Designing a minibinder against a Spiroplasma MarR regulator

How does a small helical protein grip a surface where charged, polar and greasy side chains lie intermingled? Covering nonpolar groups releases water and tends to pay, while covering a charge is costly unless it finds a partner. That is the problem posed by this lysine-rich site on a MarR family winged helix-turn-helix transcriptional regulator from an unclassified Spiroplasma.

Target sequence: MTMINHLDLLYKISQLKEKLYIDLLRKLEIKNLMPVHINILLVIDKIKDKPIIVNVAKELCKSKADTSAVISTLVKKGYITCKVLANDRRSKLLTLTPKAQEIIKKAALIKEQIDSILLNKLNSIEKDMLHSYLLTAGNNLEVALKSDSSLV

The binder has 77 residues and meets the target with two helices and the loop between them.

Starting sequence: MEELEELERELEELDDELFEAGERVNDLTIKTIELVAEGDSEAMRRLVKADKAAERAIIYGMAFAEDALDIVRKKMQ

Backbone model:
Amino acid sequence: MTMINHLDLLYKISQLKEKLYIDLLRKLEIKNLMPVHINILLVIDKIKDKPIIVNVAKELCKSKADTSAVISTLVKKGYITCKVLANDRRSKLLTLTPKAQEIIKKAALIKEQIDSILLNKLNSIEKDMLHSYLLTAGNNLEVALKSDSSLV
Amino acid sequence: MEELEELERELEELDDELFEAGERVNDLTIKTIELVAEGDSEAMRRLVKADKAAERAIIYGMAFAEDALDIVRKKMQ
């Protein structure tokens, strides 16, 4: 009987998915952007009210410094523009350029293709069950993080 | 001026090389999982940490390249 650690499995799946993501980006001729760069564009597109660096960092669970470094690269490459907010000079509103919107459309197609590959050979009931189990696991982790007394 | 144009090319090459390094880190991480670390929780923990450190190094290297390119290109104007 072989017992695989679930955290190790999740990590391996994440790495395999990242390789497939990179291969598909190359096929769509998206060059010199790592998945982390594209994820930041997707997060900015998702934030509806105030896409500033601190909010992007929160959504990605990354430091503000690391997030700022990635955003700086994206600004220099022409994917993001910044506007200083009149009421808060430390905050810069992040706006996606048309160049970034094309990347986001391609990224959406890639994510749909990867999801289809990931769920291959599962029927609709199995897909729904997998979704439910992943949500449960995520909620368990969120609860544990909010409850300091349960962590060692 | 010719030296500035050469420096611009070298910085562009560095950006390309960092992207390729990121691809290679991902490939070698998968190989390390499959050949050695799979089934060894401590090795997997160490590998995850190393992978995240490599990603950060590449991200900051690319940020350097883009900042330096901006400086050089403005001087060439």

Every structure here, and every gain, loss or tie, is estimated by computation rather than measured. Each variant makes its swaps in the incumbent, the best binder so far, and is compared with it.

What happens with Phe19Arg/Asp40Ala, in the first helix and the loop?

Prediction: The variant ranks far worse. The binder's Phe19 rests against target Asn32, Leu33 and Met34, whereas its Asp40 has no regular partner. Trading the ring for a charge is the likelier cause, but the swaps come together, and the variant cannot be placed reliably enough to read new contacts.

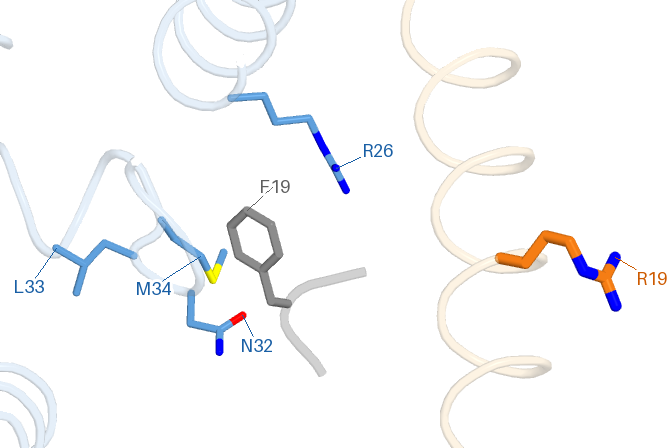
Phe19Arg, laid onto the earlier pose, beside target Arg26, Asn32, Leu33 and Met34, with the old side chain gray, the new one orange and target residues blue. These views use one predicted model apiece and draw its polar contacts as dashes; the text follows the consensus of the predictions, so the two can differ.

How does Asp27Ile/Ile58Val fare, with a swap in each helix?

Prediction: It ranks about level, and the incumbent stays. Binder position 27 exchanges a salt bridge with target Lys19 for packing against that same lysine, while the shortened position 58 loses target Met34. Neither original contact appears indispensable.

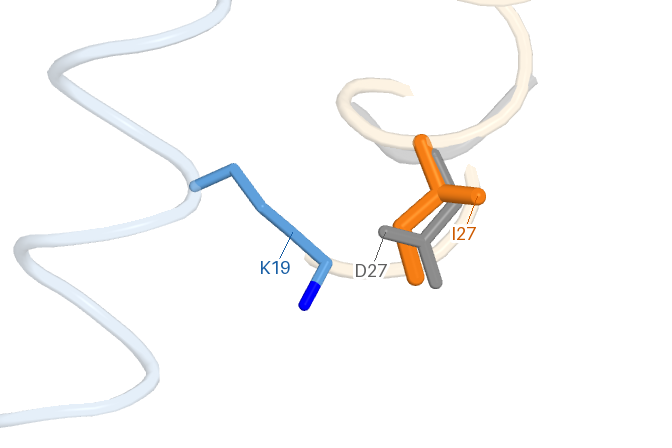
Asp27Ile beside target Lys19.

What if each helix gains an aromatic ring, through Asp15Tyr/Val48Phe?

Prediction: The modelled interface improves, and both swaps are carried forward. The binder's Tyr15 gives up a salt bridge to target Lys77, but lies against target Asn32, Thr73 and Lys77 and hydrogen-bonds to the backbone of that asparagine. Its Phe48 meets target Tyr11, as the valine did.

Other contacts shift too: binder Ser41 gains a hydrogen bond to target Asp8, and binder Met62 replaces Ile58 against target Met34. The tyrosine's broad reach is an attractive explanation, though either swap could contribute.

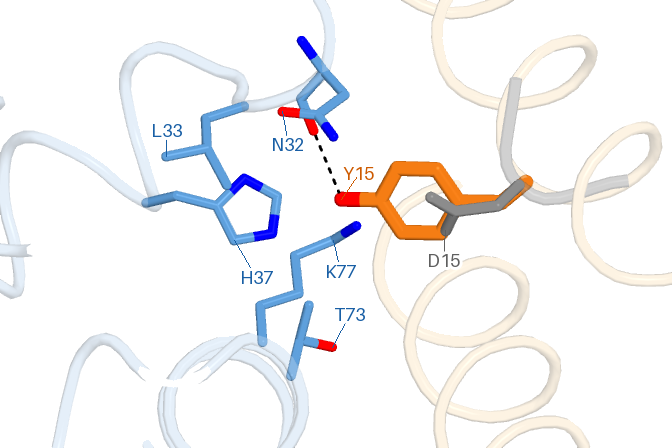
Asp15Tyr among target Asn32, Leu33, His37, Thr73 and Lys77.

What does Ile59Asn do in the second helix?

Prediction: It is computed to be strongly unfavorable. Binder Ile59 touches target Val36, and with asparagine there no dependable arrangement of the complex emerges. The two side chains are similar in size, so the trouble is probably a polar amide facing a greasy patch that cannot replace its hydrogen bonds to water.

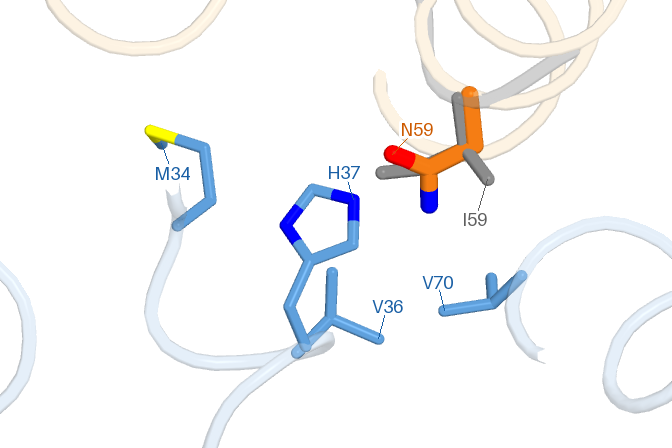
Ile59Asn near target Met34, Val36, His37 and Val70.

And a charge reversal in the loop, Glu38Lys?

Prediction: This is predicted to impair binding. Binder Glu38 lies along target Lys12 and forms a salt bridge with it, while the new lysine finds no lasting partner. The binder's Glu34 takes up a bridge to that target lysine, apparently without making good the loss.

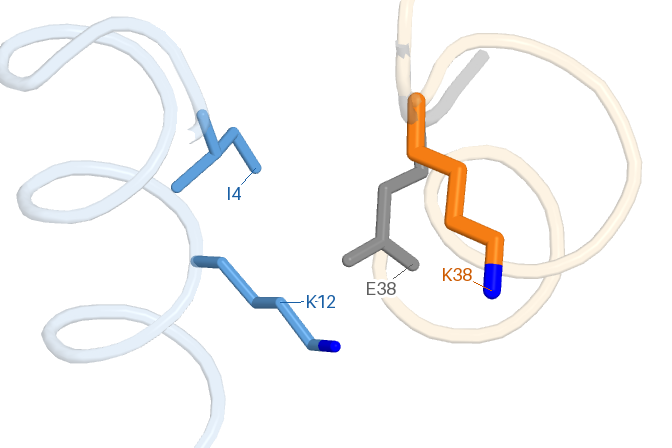
Glu38Lys with target Ile4 and Lys12.

What follows from Glu66Met, in the second helix?

Prediction: The variant ranks better and becomes the incumbent. Both side chains lie against target Thr73, Lys76 and Lys77, but methionine cannot keep the salt bridge to the last of these. Remember that a lysine is a hydrocarbon chain with a charge only at its tip. Methionine plausibly covers those chains without the cost of stripping water from a carboxylate.

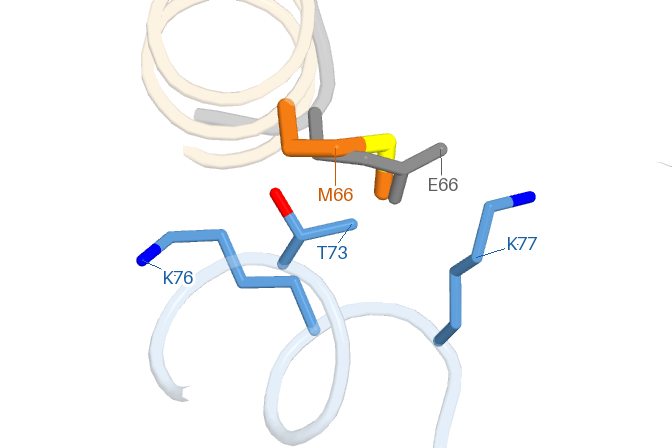
Glu66Met against target Thr73, Lys76 and Lys77.

What does an added hydroxyl do, as in Phe48Tyr?

Prediction: It is predicted to be harmless but no help, so phenylalanine stays. Either ring on the binder's second helix meets target Tyr11, and the hydroxyl picks up no hydrogen bond across the interface, which may explain the tie.

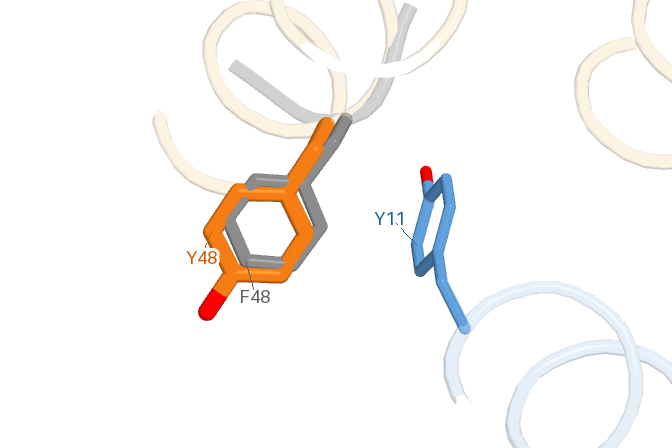
Phe48Tyr beside target Tyr11.

Where does Glu23Val/Val25Ile, both in the first helix, leave the design?

Prediction: The pair is computed to be favorable and joins the incumbent. Binder Glu23 touches target Ile22 and pairs with the charge of target Arg26, whereas valine packs against both residues. Nonpolar contact may again be worth more than a salt bridge. Binder position 25 has no persistent target contact before or after, but an indirect contribution cannot be excluded.

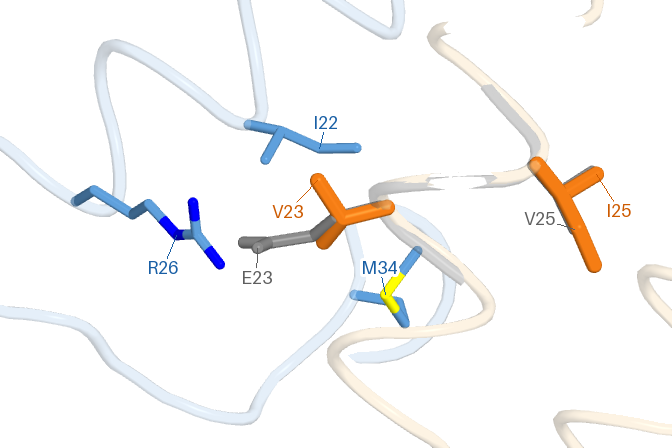
Glu23Val/Val25Ile with target Ile22, Arg26 and Met34.

How does the first helix respond to Tyr15Arg?

Prediction: The modelled interface deteriorates sharply. The tyrosine's packing and its hydrogen bond to the backbone of target Asn32 vanish, and arginine only grazes target Lys77, a like charge. Binder Met62 also loses target Met34. Since this swap stands alone, it is good evidence that the binder's Tyr15 matters.

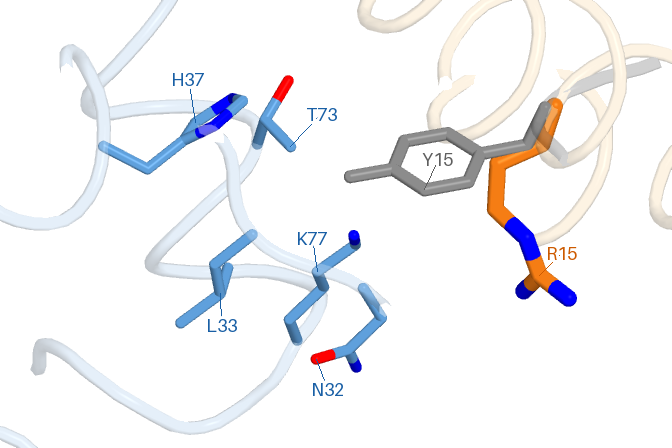
Tyr15Arg among target Asn32, Leu33, His37, Thr73 and Lys77.

What about Glu38Arg/Arg56Lys, in the loop and second helix?

Prediction: The variant ranks worse. Binder Arg38 loses hold of target Lys12, while binder Lys56 keeps the salt bridge to target Asp66 but not the packing. The loop swap echoes Glu38Lys, suggesting that position 38 prefers an acid, though the second swap may share the cost.

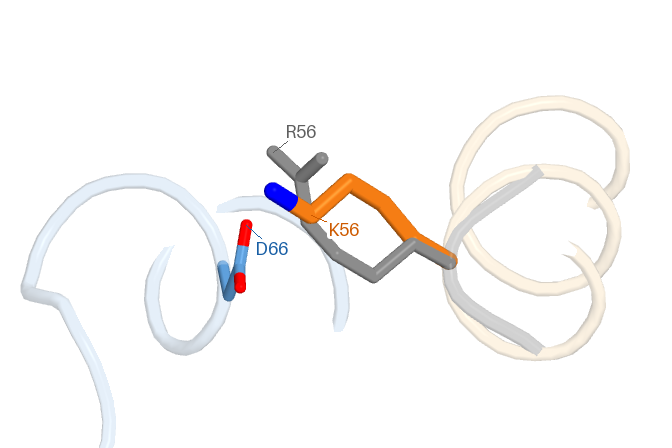
Arg56Lys beside target Asp66.

How does Thr29Ala/Met66Asp compare, with a shorter side chain in each helix?

Prediction: It is predicted to be harmful. Binder Thr29 leans on target Gln15, whereas alanine merely brushes target Tyr11. Aspartate at binder position 66 gains a salt bridge to target Lys77 but no longer reaches target Thr73. Both swaps give up packing, and this pair cannot apportion the damage.

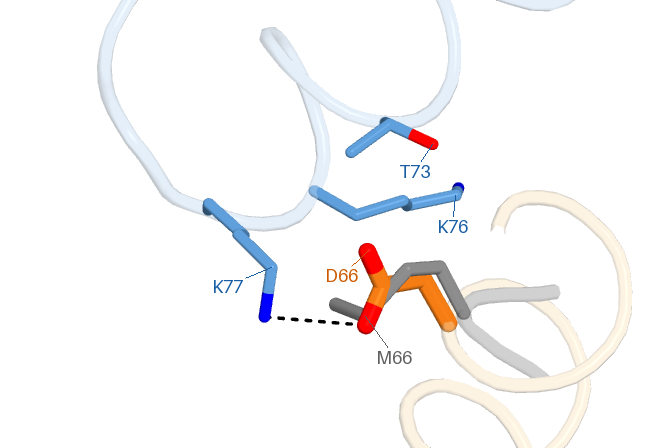
Met66Asp against target Thr73, Lys76 and Lys77.

What comes of Asp51Glu/Tyr60Phe, both in the second helix?

Prediction: The ranking hardly moves, and neither swap is kept. Binder Glu51 retains the hydrogen bond to target Tyr11 but drops the one to target Gln15. Binder Phe60 forfeits the hydroxyl's bonds to target Ala65 and Asp66, while its ring still covers target Asp66 and Ala69. Perhaps those bonds gain little over bonds to water.

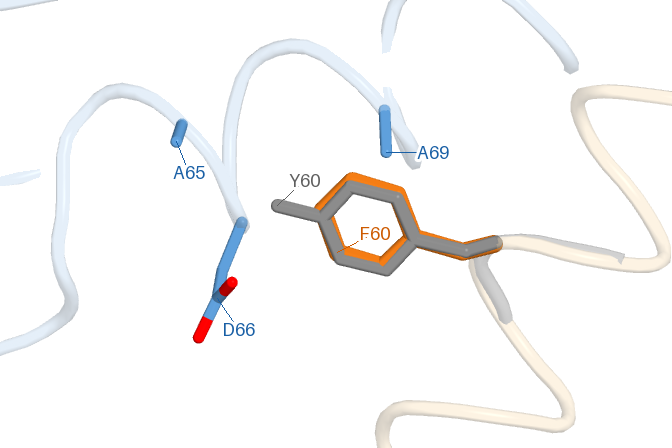
Tyr60Phe with target Ala65, Asp66 and Ala69.

What would you expect of Phe19Lys/Thr29Leu, in the first helix?

Prediction: The combination is computed to be unfavorable. Binder Lys19 reaches the backbone of target Lys31 with a hydrogen bond, but loses target Leu33 and sits near the positive charge of target Arg26. Binder Leu29 still touches target Gln15, yet the binder's nearby Asn26 loses its hydrogen bonds to target Gln15 and Lys19. Either the repulsion or these lost contacts could be responsible.

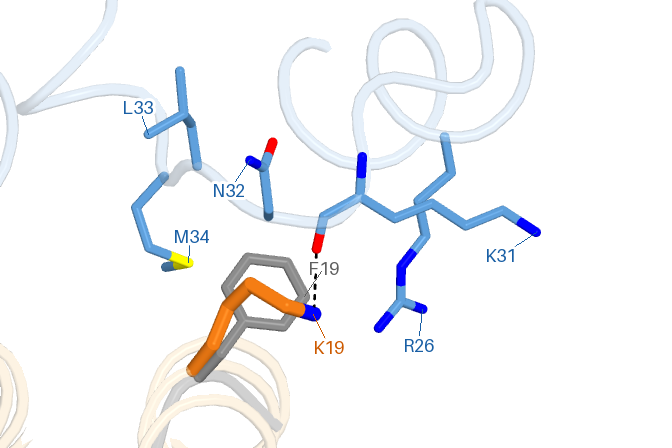
Phe19Lys among target Arg26, Lys31, Asn32, Leu33 and Met34.

Which way does Glu20Leu/Ile59Val go, with a swap in each helix?

Prediction: It ranks worse than the incumbent. Binder Glu20 forms a salt bridge with target Arg26, and leucine offers no stable contact in return. The smaller side chain at binder position 59 meets target Val70 instead of Val36. That fits a preference for isoleucine, but the lost bridge is an equally possible cause.

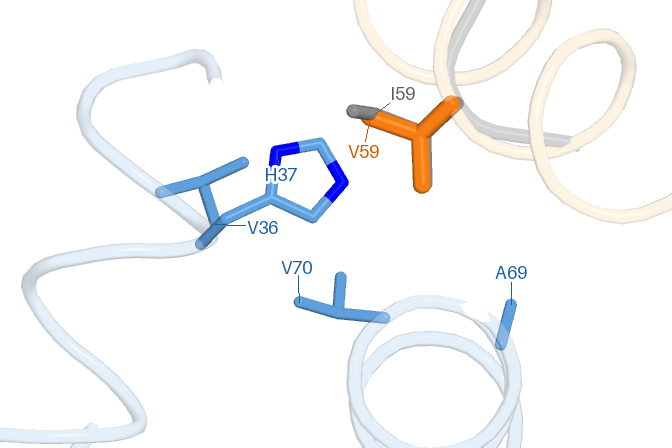
Ile59Val near target Val36, His37, Ala69 and Val70.

What is the effect of Ile33His, late in the first helix?

Prediction: It is predicted to impair binding severely. Isoleucine spans target Tyr11 and Lys12, whereas histidine keeps only the lysine. Two turns away, binder Asn26 loses its hydrogen bonds to target Gln15. A flat, polar ring seems to fit poorly where the branched hydrocarbon sat, and may unsettle this stretch of helix.

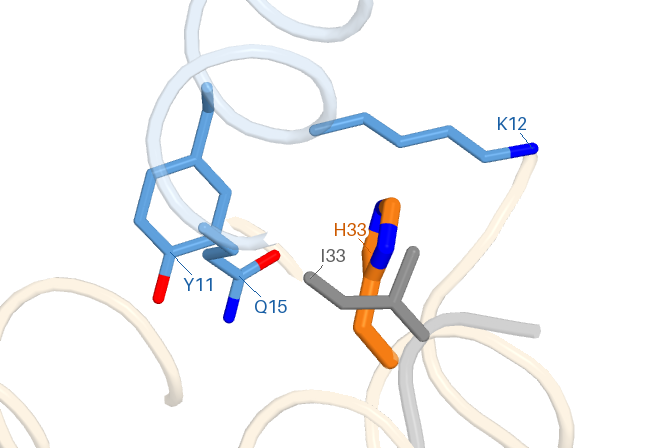
Ile33His with target Tyr11, Lys12 and Gln15.

How does the design take Phe19Ser/Phe48Val?

Prediction: The modelled interface deteriorates. Binder Ser19 makes only glancing contact with target Lys31 and Met34, leaving most of the ring's packing unreplaced. Binder Val48 still reaches target Tyr11, although the hydrogen bond from binder Ser41 to target Asp8 disappears. Both smaller side chains may contribute.

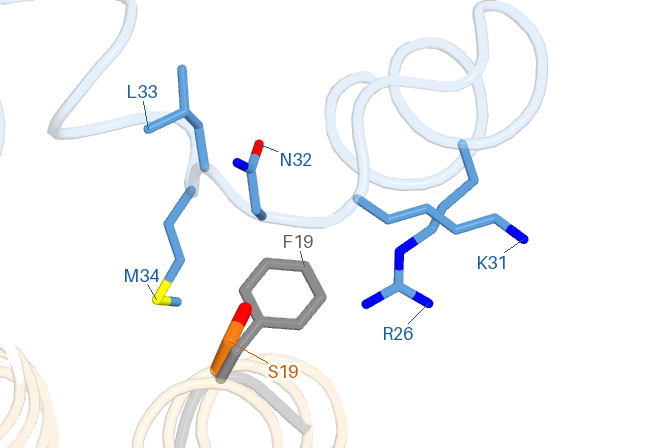
Phe19Ser among target Arg26, Lys31, Asn32, Leu33 and Met34.

And if the pairing is Phe19Ser/Phe48Trp?

Prediction: This also ranks worse. Binder Trp48 maintains the contact with target Tyr11, while the serine scarcely reaches target Met34. With a loss whether position 48 shrinks or grows, the missing Phe19 is the simplest explanation, although no variant changes it alone.

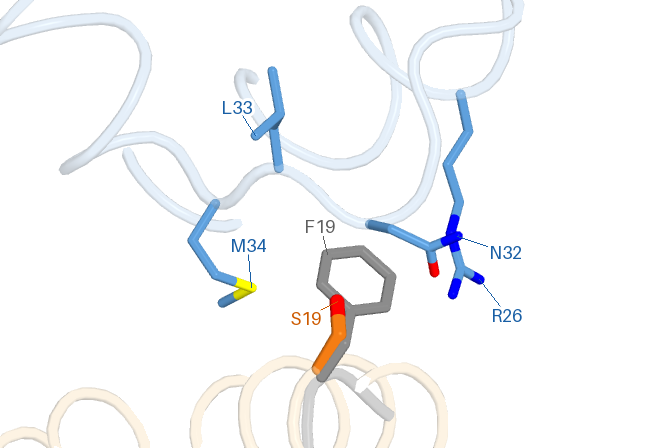
Phe19Ser beside target Arg26, Asn32, Leu33 and Met34.

What does Met66Asp do by itself?

Prediction: The swap is predicted to be harmful. Aspartate touches target Lys76 and forms a salt bridge with target Lys77, but loses methionine's packing against target Thr73 and Lys77. So this swap needs no help from Thr29Ala to lower the ranking. Both acids now trail methionine, suggesting that nonpolar coverage counts for more here than charge pairing.

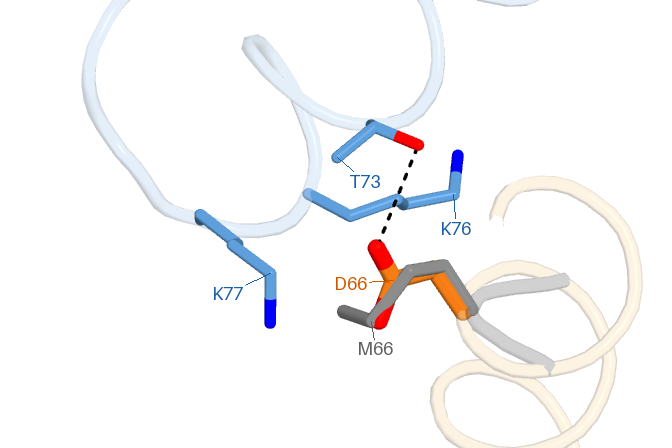
Met66Asp with target Thr73, Lys76 and Lys77.

What about lengthening an acid in the first helix, with Asp16Glu?

Prediction: The effect is computed to be about neutral, and aspartate stays. Binder Asp16 hydrogen-bonds to target Asn32, which glutamate only skims, and binder Asp67 loses its bond to target Ser72. Neither bond seems to bear much weight.

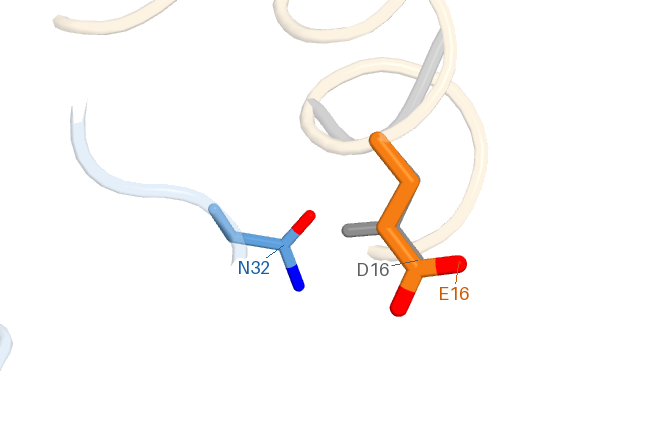
Asp16Glu beside target Asn32.

The best design overall carries Asp15Tyr/Glu23Val/Val25Ile/Val48Phe/Glu66Met. It ranks far better than the start, and its interface is predicted with confidence.

Final sequence: MEELEELERELEELYDELFEAGVRINDLTIKTIELVAEGDSEAMRRLFKADKAAERAIIYGMAFAMDALDIVRKKMQ

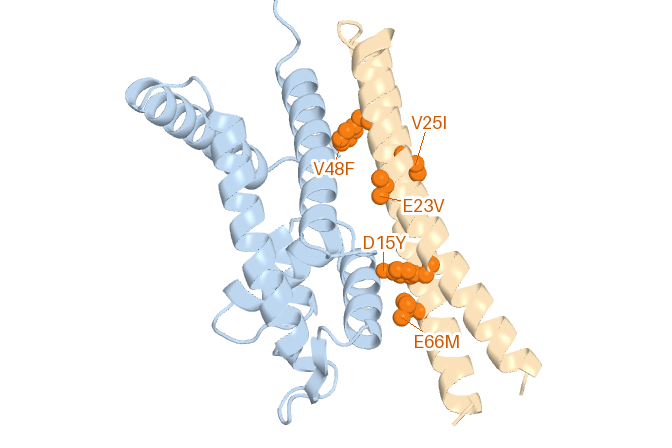
The whole final complex, with the target pale blue, the binder pale orange and the side chains that differ from the start as orange spheres.

So what does this target want from a binder? The predictions favor aromatic and nonpolar side chains along both helices. Single swaps make the clearest case for the binder's Tyr15 between target Asn32, Thr73 and Lys77, its Ile33 against target Tyr11 and Lys12, its Ile59 on target Val36, and its Met66 across target Thr73, Lys76 and Lys77. Paired swaps also support the binder's Phe19 over target Asn32 to Met34 and, less firmly, its Val23 by target Ile22 and Arg26 and a ring at its position 48 against target Tyr11, where phenylalanine and tyrosine serve alike.

Among polar contacts, the predictions most clearly favor an acid at binder position 38, facing target Lys12, while binder positions 16, 27, 51 and 60 appear more forgiving. They disfavor positive charges at binder positions 15, 38 and probably 19, polar replacements for the isoleucines at 33 and 59, and an acid at 66, even though it offers a salt bridge.